Engineer: The target is a STAS/SEC14 domain-containing protein from Hymenobacter: MYHALPARDFLDLTYRDDVCFIINRILRPLAPTEAQEAYALMLDAANQHGCQHWLIDLRRHNTYEPEMLTTFFPQAGDQPGKLTYLAYLVSPMLLADIEGQEDTPLPSHYDNLPFRVQLFVDELAAQEWLTSNH

The starting antibody Fv is: VH: EVQLVESGGGLVQPGGSLRLSCAASGFSFTFEPMHWVRQAPGKGLEWVASILPFVSNTYYADSVKGRFTISADTSKNTAYLQMNSLRAEDTAVYYCARINIFSSDFSPNVFEYWGQGTLVTVSS VL: DIQMTQSPSSLSASVGDRVTITCRASQSVYGARAWYQQKPGKAPKLLIYSRGRLYSGVPSRFSGSRSGTDFTLTISSLQPEDFATYYCQQSFYRPWTFGQGTKVEIK

Modelled complex:
């Protein structure tokens, strides 16, 4: 079952209770303070429901900001054995940009952090990946 | 205009306690992380602690864990650093700092705004 | 913790000189890197962030670059007001760590 959560005009935030996903849809390109607020709201929702699986839809925002994760998530070792899984849903053009830039961390580069990241252009594949990491 | 004003520094004996304040203005404190960074005399910069006020998440450098507590009062737009069990190596200028979050490509986690600092001296 | 090693620790240069300061991270920090300028008795000021982007109001003589785990700050034509200590920073891995500083003296 899907539950709409309190959000903003730039963010659609949904809790899916059958699999405990937080579904975060960014509805337009964000100002920097809006991006910070969006991550704070996502984290609050995940904490409130005890969910460690996030879908983050960037297709309308079209910007990938992985350093936001190190701002909002615990240090390695603060919560051993508690991993958060983040499936980013991106446009094919954004994916190509991400993979073409040396300075952008790829999914394999998060192995020593308390979260795991994967990039998807297909939403069904993103949700299957989140389910397989329960 | 964004401003950060630190206060509460001073001289304290080893084992003592001190509470620093960082009054912020010019931005919404609720969703903005706040940080303490220190600089020992003649030395470099060291990140000390951070808080995310909206979710009350706190983060500490290993050198201060268990001794320092960061907190915030969003109604006063103020962050605090409670320092207990002070040691000589805690002697430093303490800055509060705000990360600038850009909708730019890849590194929003930099300290754009700094206070002027408050000196803490731990001496027998 | 990520070790950030700056070189040189200090340097003297003349007005108009090209100055290069190098920072080596103990492992890749990707685009999460910055450079700060600090003058005596003052708080640090942000110069360069991200992949070498200039902060607003910073003169174009400052630039940043990266090769692997090494990243550099370059001042293309040193000016008298550039006398300061410079720090690199990484912000990908907590604890966020700074280089030990490079003091630039103009002579």
């Amino acid at each position: 079952m899907y539950h709409a959560l309190p959000a903003r005009d730039f963010l659609d935030l949904t809790y899916r209770d059958d699999v405990c996903f937080i579904i975060n849809r960014i509805l337009r390109p964000l100002a920097p303070t809006e991006a910070q607020e969006a991550y704070a709201l996502m984290l609050d929702a995940a904490n409130q429901h005890g969910c460690q699986h996030w879908l983050i839809d960037l297709r309308r925002h079209n910007t990938y900001e992985p350093e936001m994760l190190t701002t909002f998530f615990p240090q390695a070792g603060d919560q051993p054995g508690k991993l958060t899984y983040l499936a980013y849903l991106v446009s094919p053009m954004l994916l190509a940009d991400i993979e073409g830039q040396e300075d952008t961390p790829l999914p394999s580069h998060y192995d020593n952090l308390p979260f795991r990241v994967q990039l998807f252009v297909d939403e069904l594949a993103a949700q299957e990946w989140l389910t397989s990491n329960h | 205009e964004v401003q950060l004003v630190e206060s509460g520094g001073g001289l304290v004996q080893p084992g003592g306690s001190l509470r620093l304040s960082c009054a912020a203005s010019g931005f919404s404190f609720t969703f903005e992380p706040m940080h303490w960074v220190r600089q020992a005399p003649g030395k470099g910069l060291e990140w000390v602690a951070s808080i995310l006020p909206f979710v009350s998440n706190t983060y500490y450098a290993d050198s201060v864990k268990g001794r320092f507590t960061i907190s915030a009062d969003t109604s006063k737009n103020t962050a605090y650093l409670q320092m207990n069990s002070l040691r000589a190596e805690d002697t430093a200028v303490y800055y509060c700092a705000r990360i600038n979050i850009f909708s730019s490509d890849f590194s929003p986690n930099v300290f754009e705004y700094w206070g002027q600092g408050t000196l803490v001296t731990v001496s027998s | 913790d990520i070790q950030m090693t700056q070189s040189p620790s200090s340097l003297s240069a003349s007005v108009g000189d090209r100055v290069t300061i190098t920072c080596r991270a103990s492992q890749s920090v990707y685009g999460a890197r910055a450079w700060y300028q600090q003058k005596p008795g003052k708080a640090p000021k942000l110069l360069i962030y991200s992949r070498g982007r200039l902060y607003s109001g910073v003169p174009s003589r400052f630039s940043g670059s990266r090769s692997g785990t090494d990243f550099t700050l370059t001042i293309s034509s040193l000016q008298p007001e550039d006398f300061a200590t410079y720090y690199c920073q990484q912000s990908f891995y907590r604890p966020w760590t700074f280089g030990q500083g490079t003091k630039v003296e103009i002579k």

Where do they meet?

Analyst: The heavy chain, H:, covers helical target residues around P32–D44 and E67–F72. The light chain, L:, reaches the Q101–P105 loop, H109 and Y110. Target residues carry no prefix, and numbering is sequential along each chain. All structures and binding effects here come from computation, not experiment.

Engineer: What is the expected effect of the first round, H:I101D with H:S103K?

Analyst: They are expected to diminish binding. In CDR-H3, isoleucine packs against P32, Q36 and M68, whereas aspartate only grazes T33. Lysine loses serine's hydrogen bond to the target's L30 backbone and finds no steady partner. Charges seem ill suited to this largely nonpolar patch.

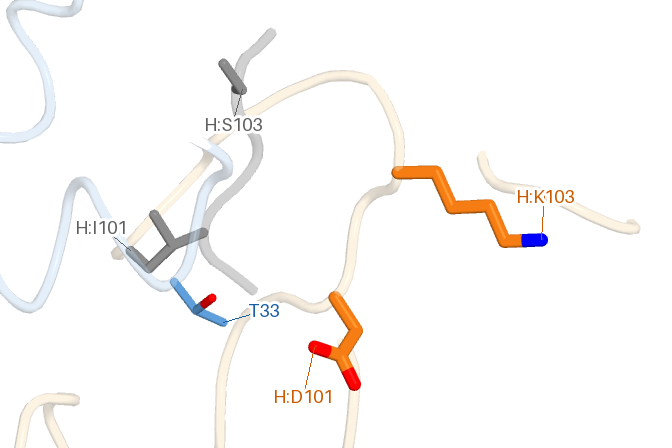
H:I101D and H:S103K near T33, with the old binder overlaid on the new pose, old side chains gray, new ones orange and target residues blue. Each close-up shows one of several predicted models, with close polar atoms joined by dashes; the discussion ignores those that don't recur across predictions.

Engineer: Any benefit from H:F106N with L:F92Y?

Analyst: None, they are a large predicted liability. H:F106 only brushes P66 and E67, while L:F92, in CDR-L3, rests on P105 and Y110. The variant has no reliable pose, so its contacts cannot explain the loss.

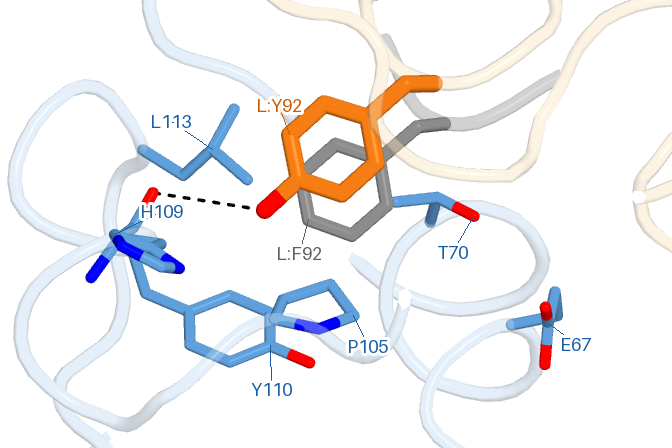
L:F92Y with T70, P105, H109 and Y110.

Engineer: What would you expect from H:F106Y with H:P108K?

Analyst: Much weaker binding, likely. H:P108 lies against E67 and M68. Lysine might in principle pair with E67, but no trustworthy pose emerges, and the two swaps cannot be separated.

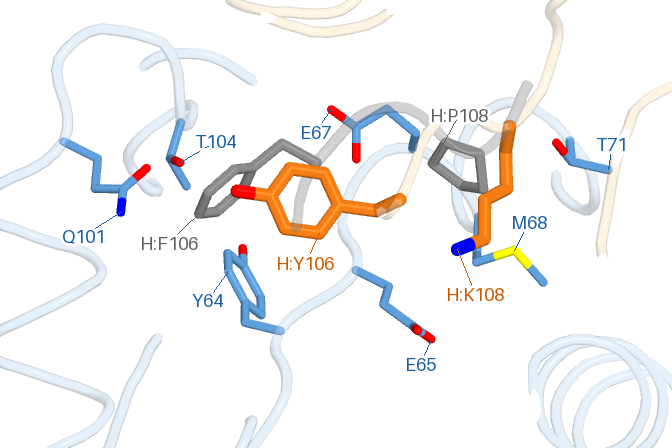
H:F106Y and H:P108K with Y64, E65, E67 and M68.

Engineer: Would H:P108G alone improve on the template, our best design so far?

Analyst: No, it is a predicted setback. Glycine loses M68 and hardly reaches E67, although H:F102 gains packing on P32. Proline probably supplies both contact surface and loop stiffness.

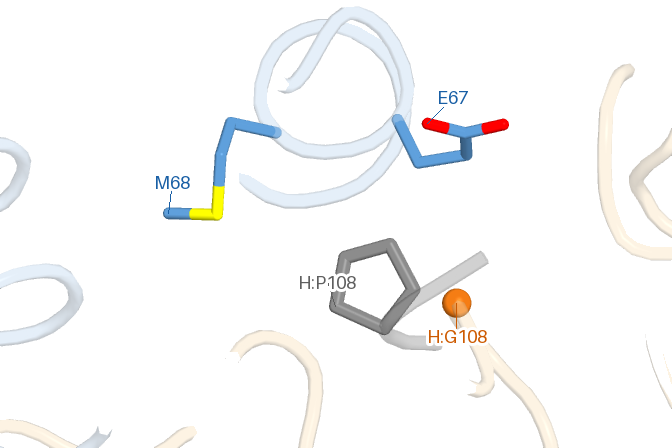
H:P108G with E67 and M68.

Engineer: Is the variant with H:V55M and L:R51L stronger or weaker?

Analyst: Far weaker, by prediction, with no dependable pose. In the template, CDR-H2's valine sits against D44, and CDR-L2's arginine hydrogen-bonds to Q101 and lies along D103. Leucine cannot make that bond, but either swap could be responsible.

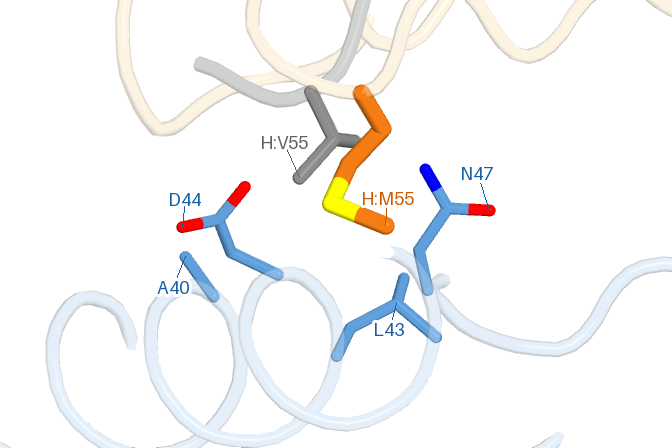
H:V55M with A40, L43, D44 and N47.

Engineer: What should H:F106N do by itself?

Analyst: It is expected to diminish binding. Asparagine hydrogen-bonds to the Y64 backbone and packs against E65 and P66, more than phenylalanine manages, so contacts don't explain this. The earlier pair fares worse still, suggesting L:F92Y adds harm there.

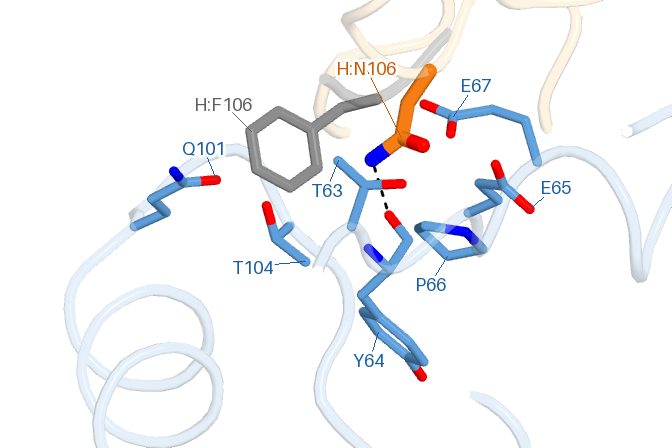
H:F106N with Y64, E65, P66 and E67.

Engineer: Any gain from H:F102L with H:N109K?

Analyst: No, a predicted loss. Leucine trades faint contact with P32 and E65 for packing on T33. Lysine gives up asparagine's hydrogen bonds to T70 and T71 and settles nowhere. A short polar side chain probably suits those threonines better, though contacts also shift elsewhere.

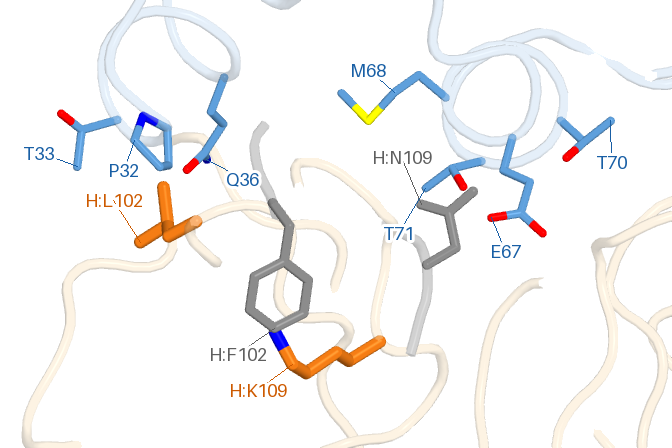
H:N109K and H:F102L with P32, T33, T70 and T71.

Engineer: What would you expect from L:Y30S with L:R94Y?

Analyst: Probably much weaker binding, and no credible pose. The CDR-L1 tyrosine covers D103, P105 and H109, while the CDR-L3 arginine hydrogen-bonds to the T70 and F73 backbone. Two anchors plausibly go at once.

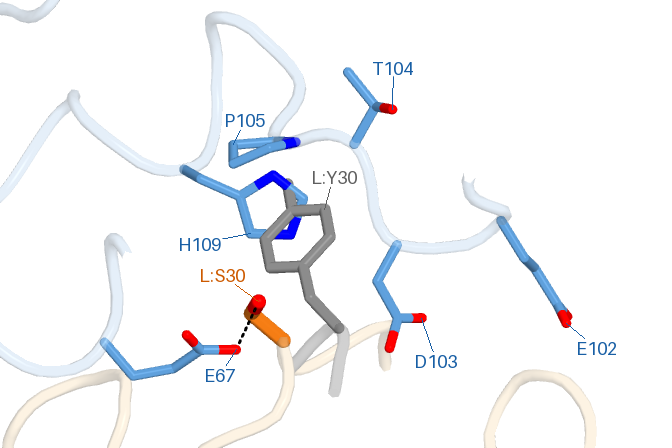
L:Y30S with D103, P105 and H109.

Engineer: Would L:Y30F improve on the template?

Analyst: Yes, a predicted improvement, and it becomes the template. Phenylalanine keeps the packing on D103, P105 and H109 but drops the hydrogen bond to H109. The ring appears to be what matters, and the hydroxyl may not repay the cost of leaving water.

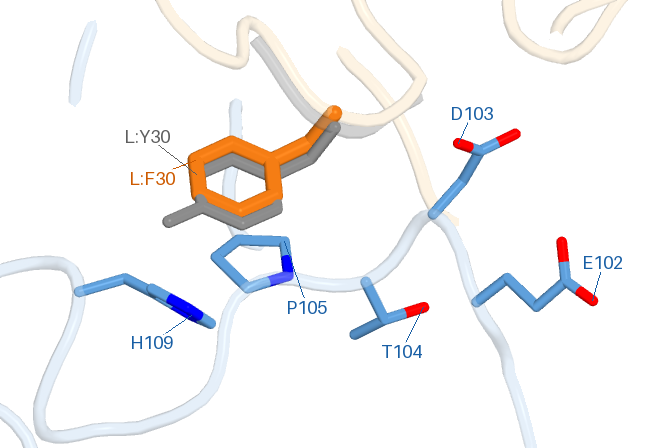
L:Y30F with D103, P105 and H109.

Engineer: Stronger or weaker with H:F54M and H:P108A?

Analyst: Much weaker, as modelled. Methionine meets the same A40, L41 and D44 as the CDR-H2 phenylalanine, though a flexible chain may fit that helix less snugly. Alanine, like glycine, loses M68 and just skims E67. Neither swap is isolated.

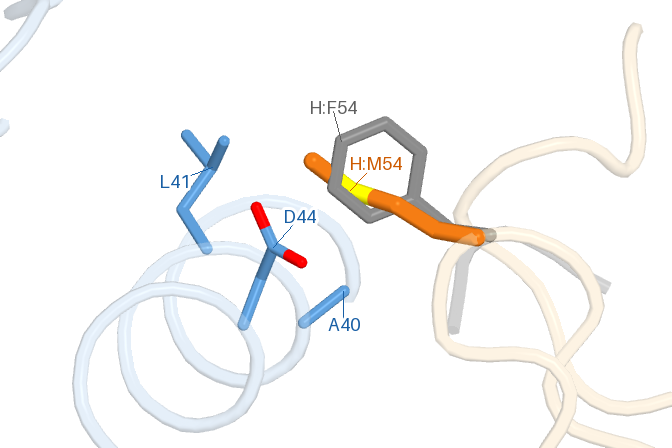
H:F54M with A40, L41 and D44.

Engineer: What is the expected effect of L:A32F with L:Y93L?

Analyst: They are expected to enhance binding, and both join the template. Alanine touches only E67, whereas phenylalanine spans P66, E67 and P105, and prolines make good partners for an aromatic ring. Leucine keeps tyrosine's contact with target L113, while H:P108 slips off M68. The added packing may explain the gain, but credit belongs to the pair.

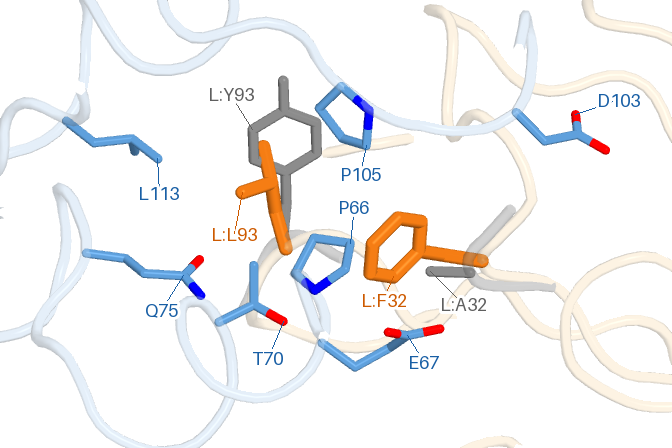
L:A32F and L:Y93L with P66, E67, P105 and L113.

Engineer: Any benefit from H:P33Y with L:G31R?

Analyst: Yes, a predicted benefit, so both carry forward. In CDR-H1, tyrosine extends proline's T71 contact to F72. Arginine retains glycine's backbone hydrogen bond to D103, packs on P66 and D103, hydrogen-bonds to T104 and forms a salt bridge with E67. Nearby, L:R51 switches its salt bridge from E67 to D103, and L:R66 loses its bridge to D103. Positive charge plausibly suits this acidic patch, though either swap may drive the gain.

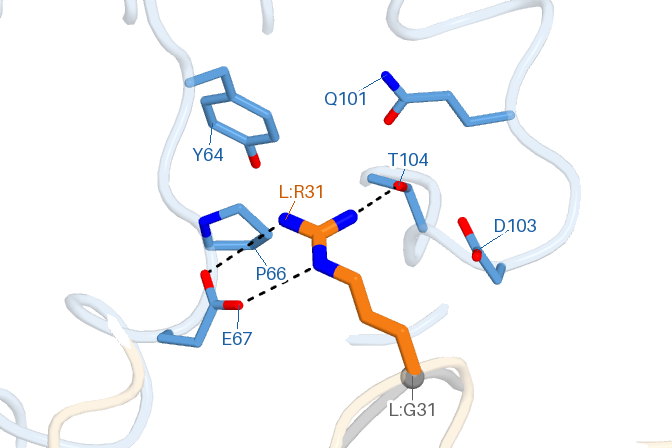
L:G31R with P66, E67, D103 and T104.

Engineer: What would you expect from H:P108A with L:F92G?

Analyst: Weaker binding, likely. Proline now rests on E67 and T71, and alanine keeps only a trace of E67. L:F92 packs against T70, P105 and Y110, with a backbone hydrogen bond to T70, which glycine scarcely touches. Both swaps strip away packing surface.

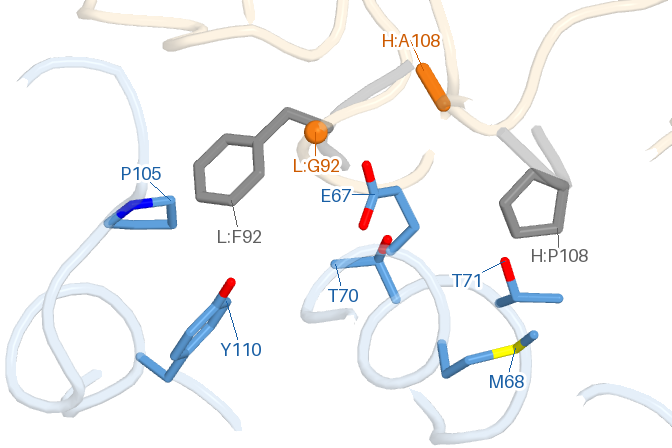
L:F92G and H:P108A with E67, T70, T71, P105 and Y110.

Engineer: Would L:F92Y with L:R94N improve on the template?

Analyst: No, a predicted setback. Tyrosine leaves phenylalanine's site, hydrogen-bonding to N112 and the H109 backbone and leaning on L113. Asparagine still packs on Q75 but loses arginine's hydrogen bonds to the T70, T71 and F73 backbone and its D78 salt bridge. The new bonds apparently don't compensate.

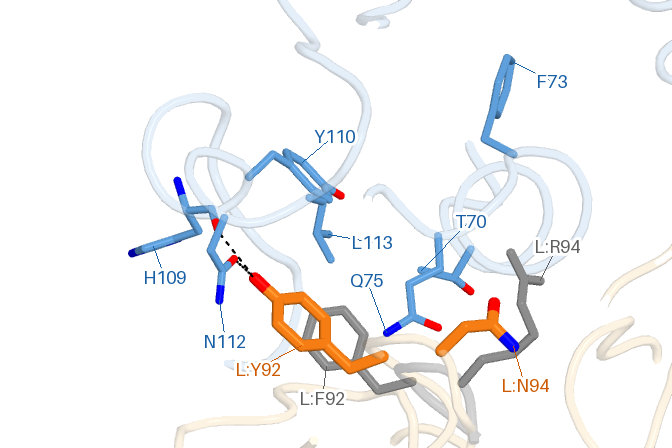
L:R94N and L:F92Y with T70, F73, Q75, H109 and N112.

Engineer: Is the L:F92E variant stronger or weaker?

Analyst: Far weaker, by prediction. Glutamate hydrogen-bonds to and packs against H109, abandoning T70, P105 and Y110, and L:R31 loses its backbone bond to D103. As with glycine and tyrosine, phenylalanine's packing disappears, suggesting this spot prefers a nonpolar ring.

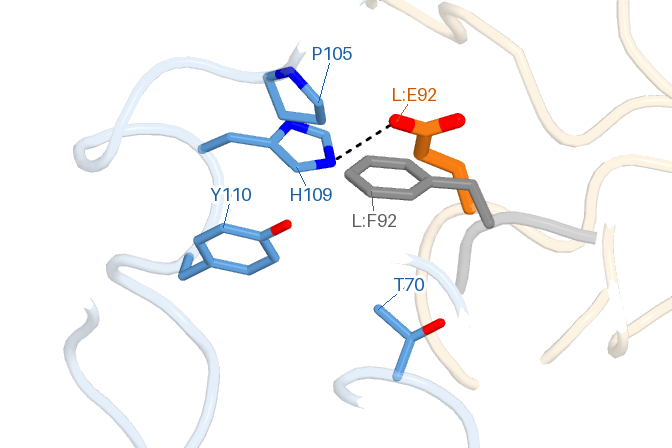
L:F92E with T70, P105, H109 and Y110.

Engineer: Which design is best overall?

Analyst: The one carrying H:P33Y, L:Y30F, L:G31R, L:A32F and L:Y93L. Its modelled interface is confident and its predicted binding far better than the start's: VH: EVQLVESGGGLVQPGGSLRLSCAASGFSFTFEYMHWVRQAPGKGLEWVASILPFVSNTYYADSVKGRFTISADTSKNTAYLQMNSLRAEDTAVYYCARINIFSSDFSPNVFEYWGQGTLVTVSS VL: DIQMTQSPSSLSASVGDRVTITCRASQSVFRFRAWYQQKPGKAPKLLIYSRGRLYSGVPSRFSGSRSGTDFTLTISSLQPEDFATYYCQQSFLRPWTFGQGTKVEIK

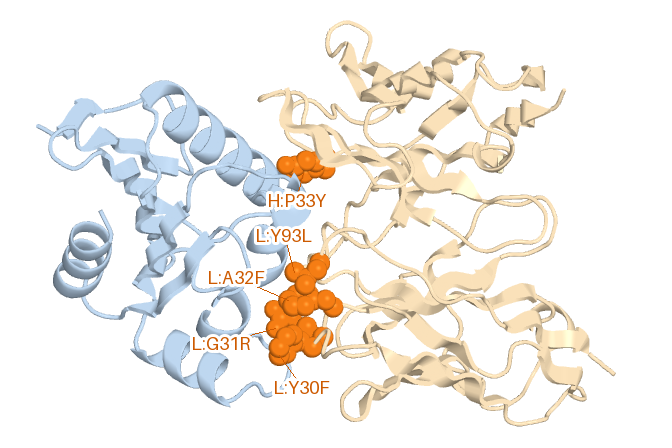
The final complex, target pale blue and binder pale orange, with changed side chains as orange spheres.

Engineer: What does this target want from a binder?

Analyst: The predictions favor phenylalanines around P105, at L:30, L:32 and L:92, with leucine at L:93 against target L113. They favor arginines at L:31 and L:51 facing E67 and D103, and at L:94 reaching D78 and the T70–F73 backbone. On the heavy chain, they favor aromatics at H:33, H:54 and H:106, proline at H:108, and asparagine at H:109 beside T71. Several of these preferences rest on paired swaps.

They disfavor putting charges into the CDR-H3 contact positions, shrinking H:P108 and replacing L:F92. Above all, avoid trading established packing for a new hydrogen bond.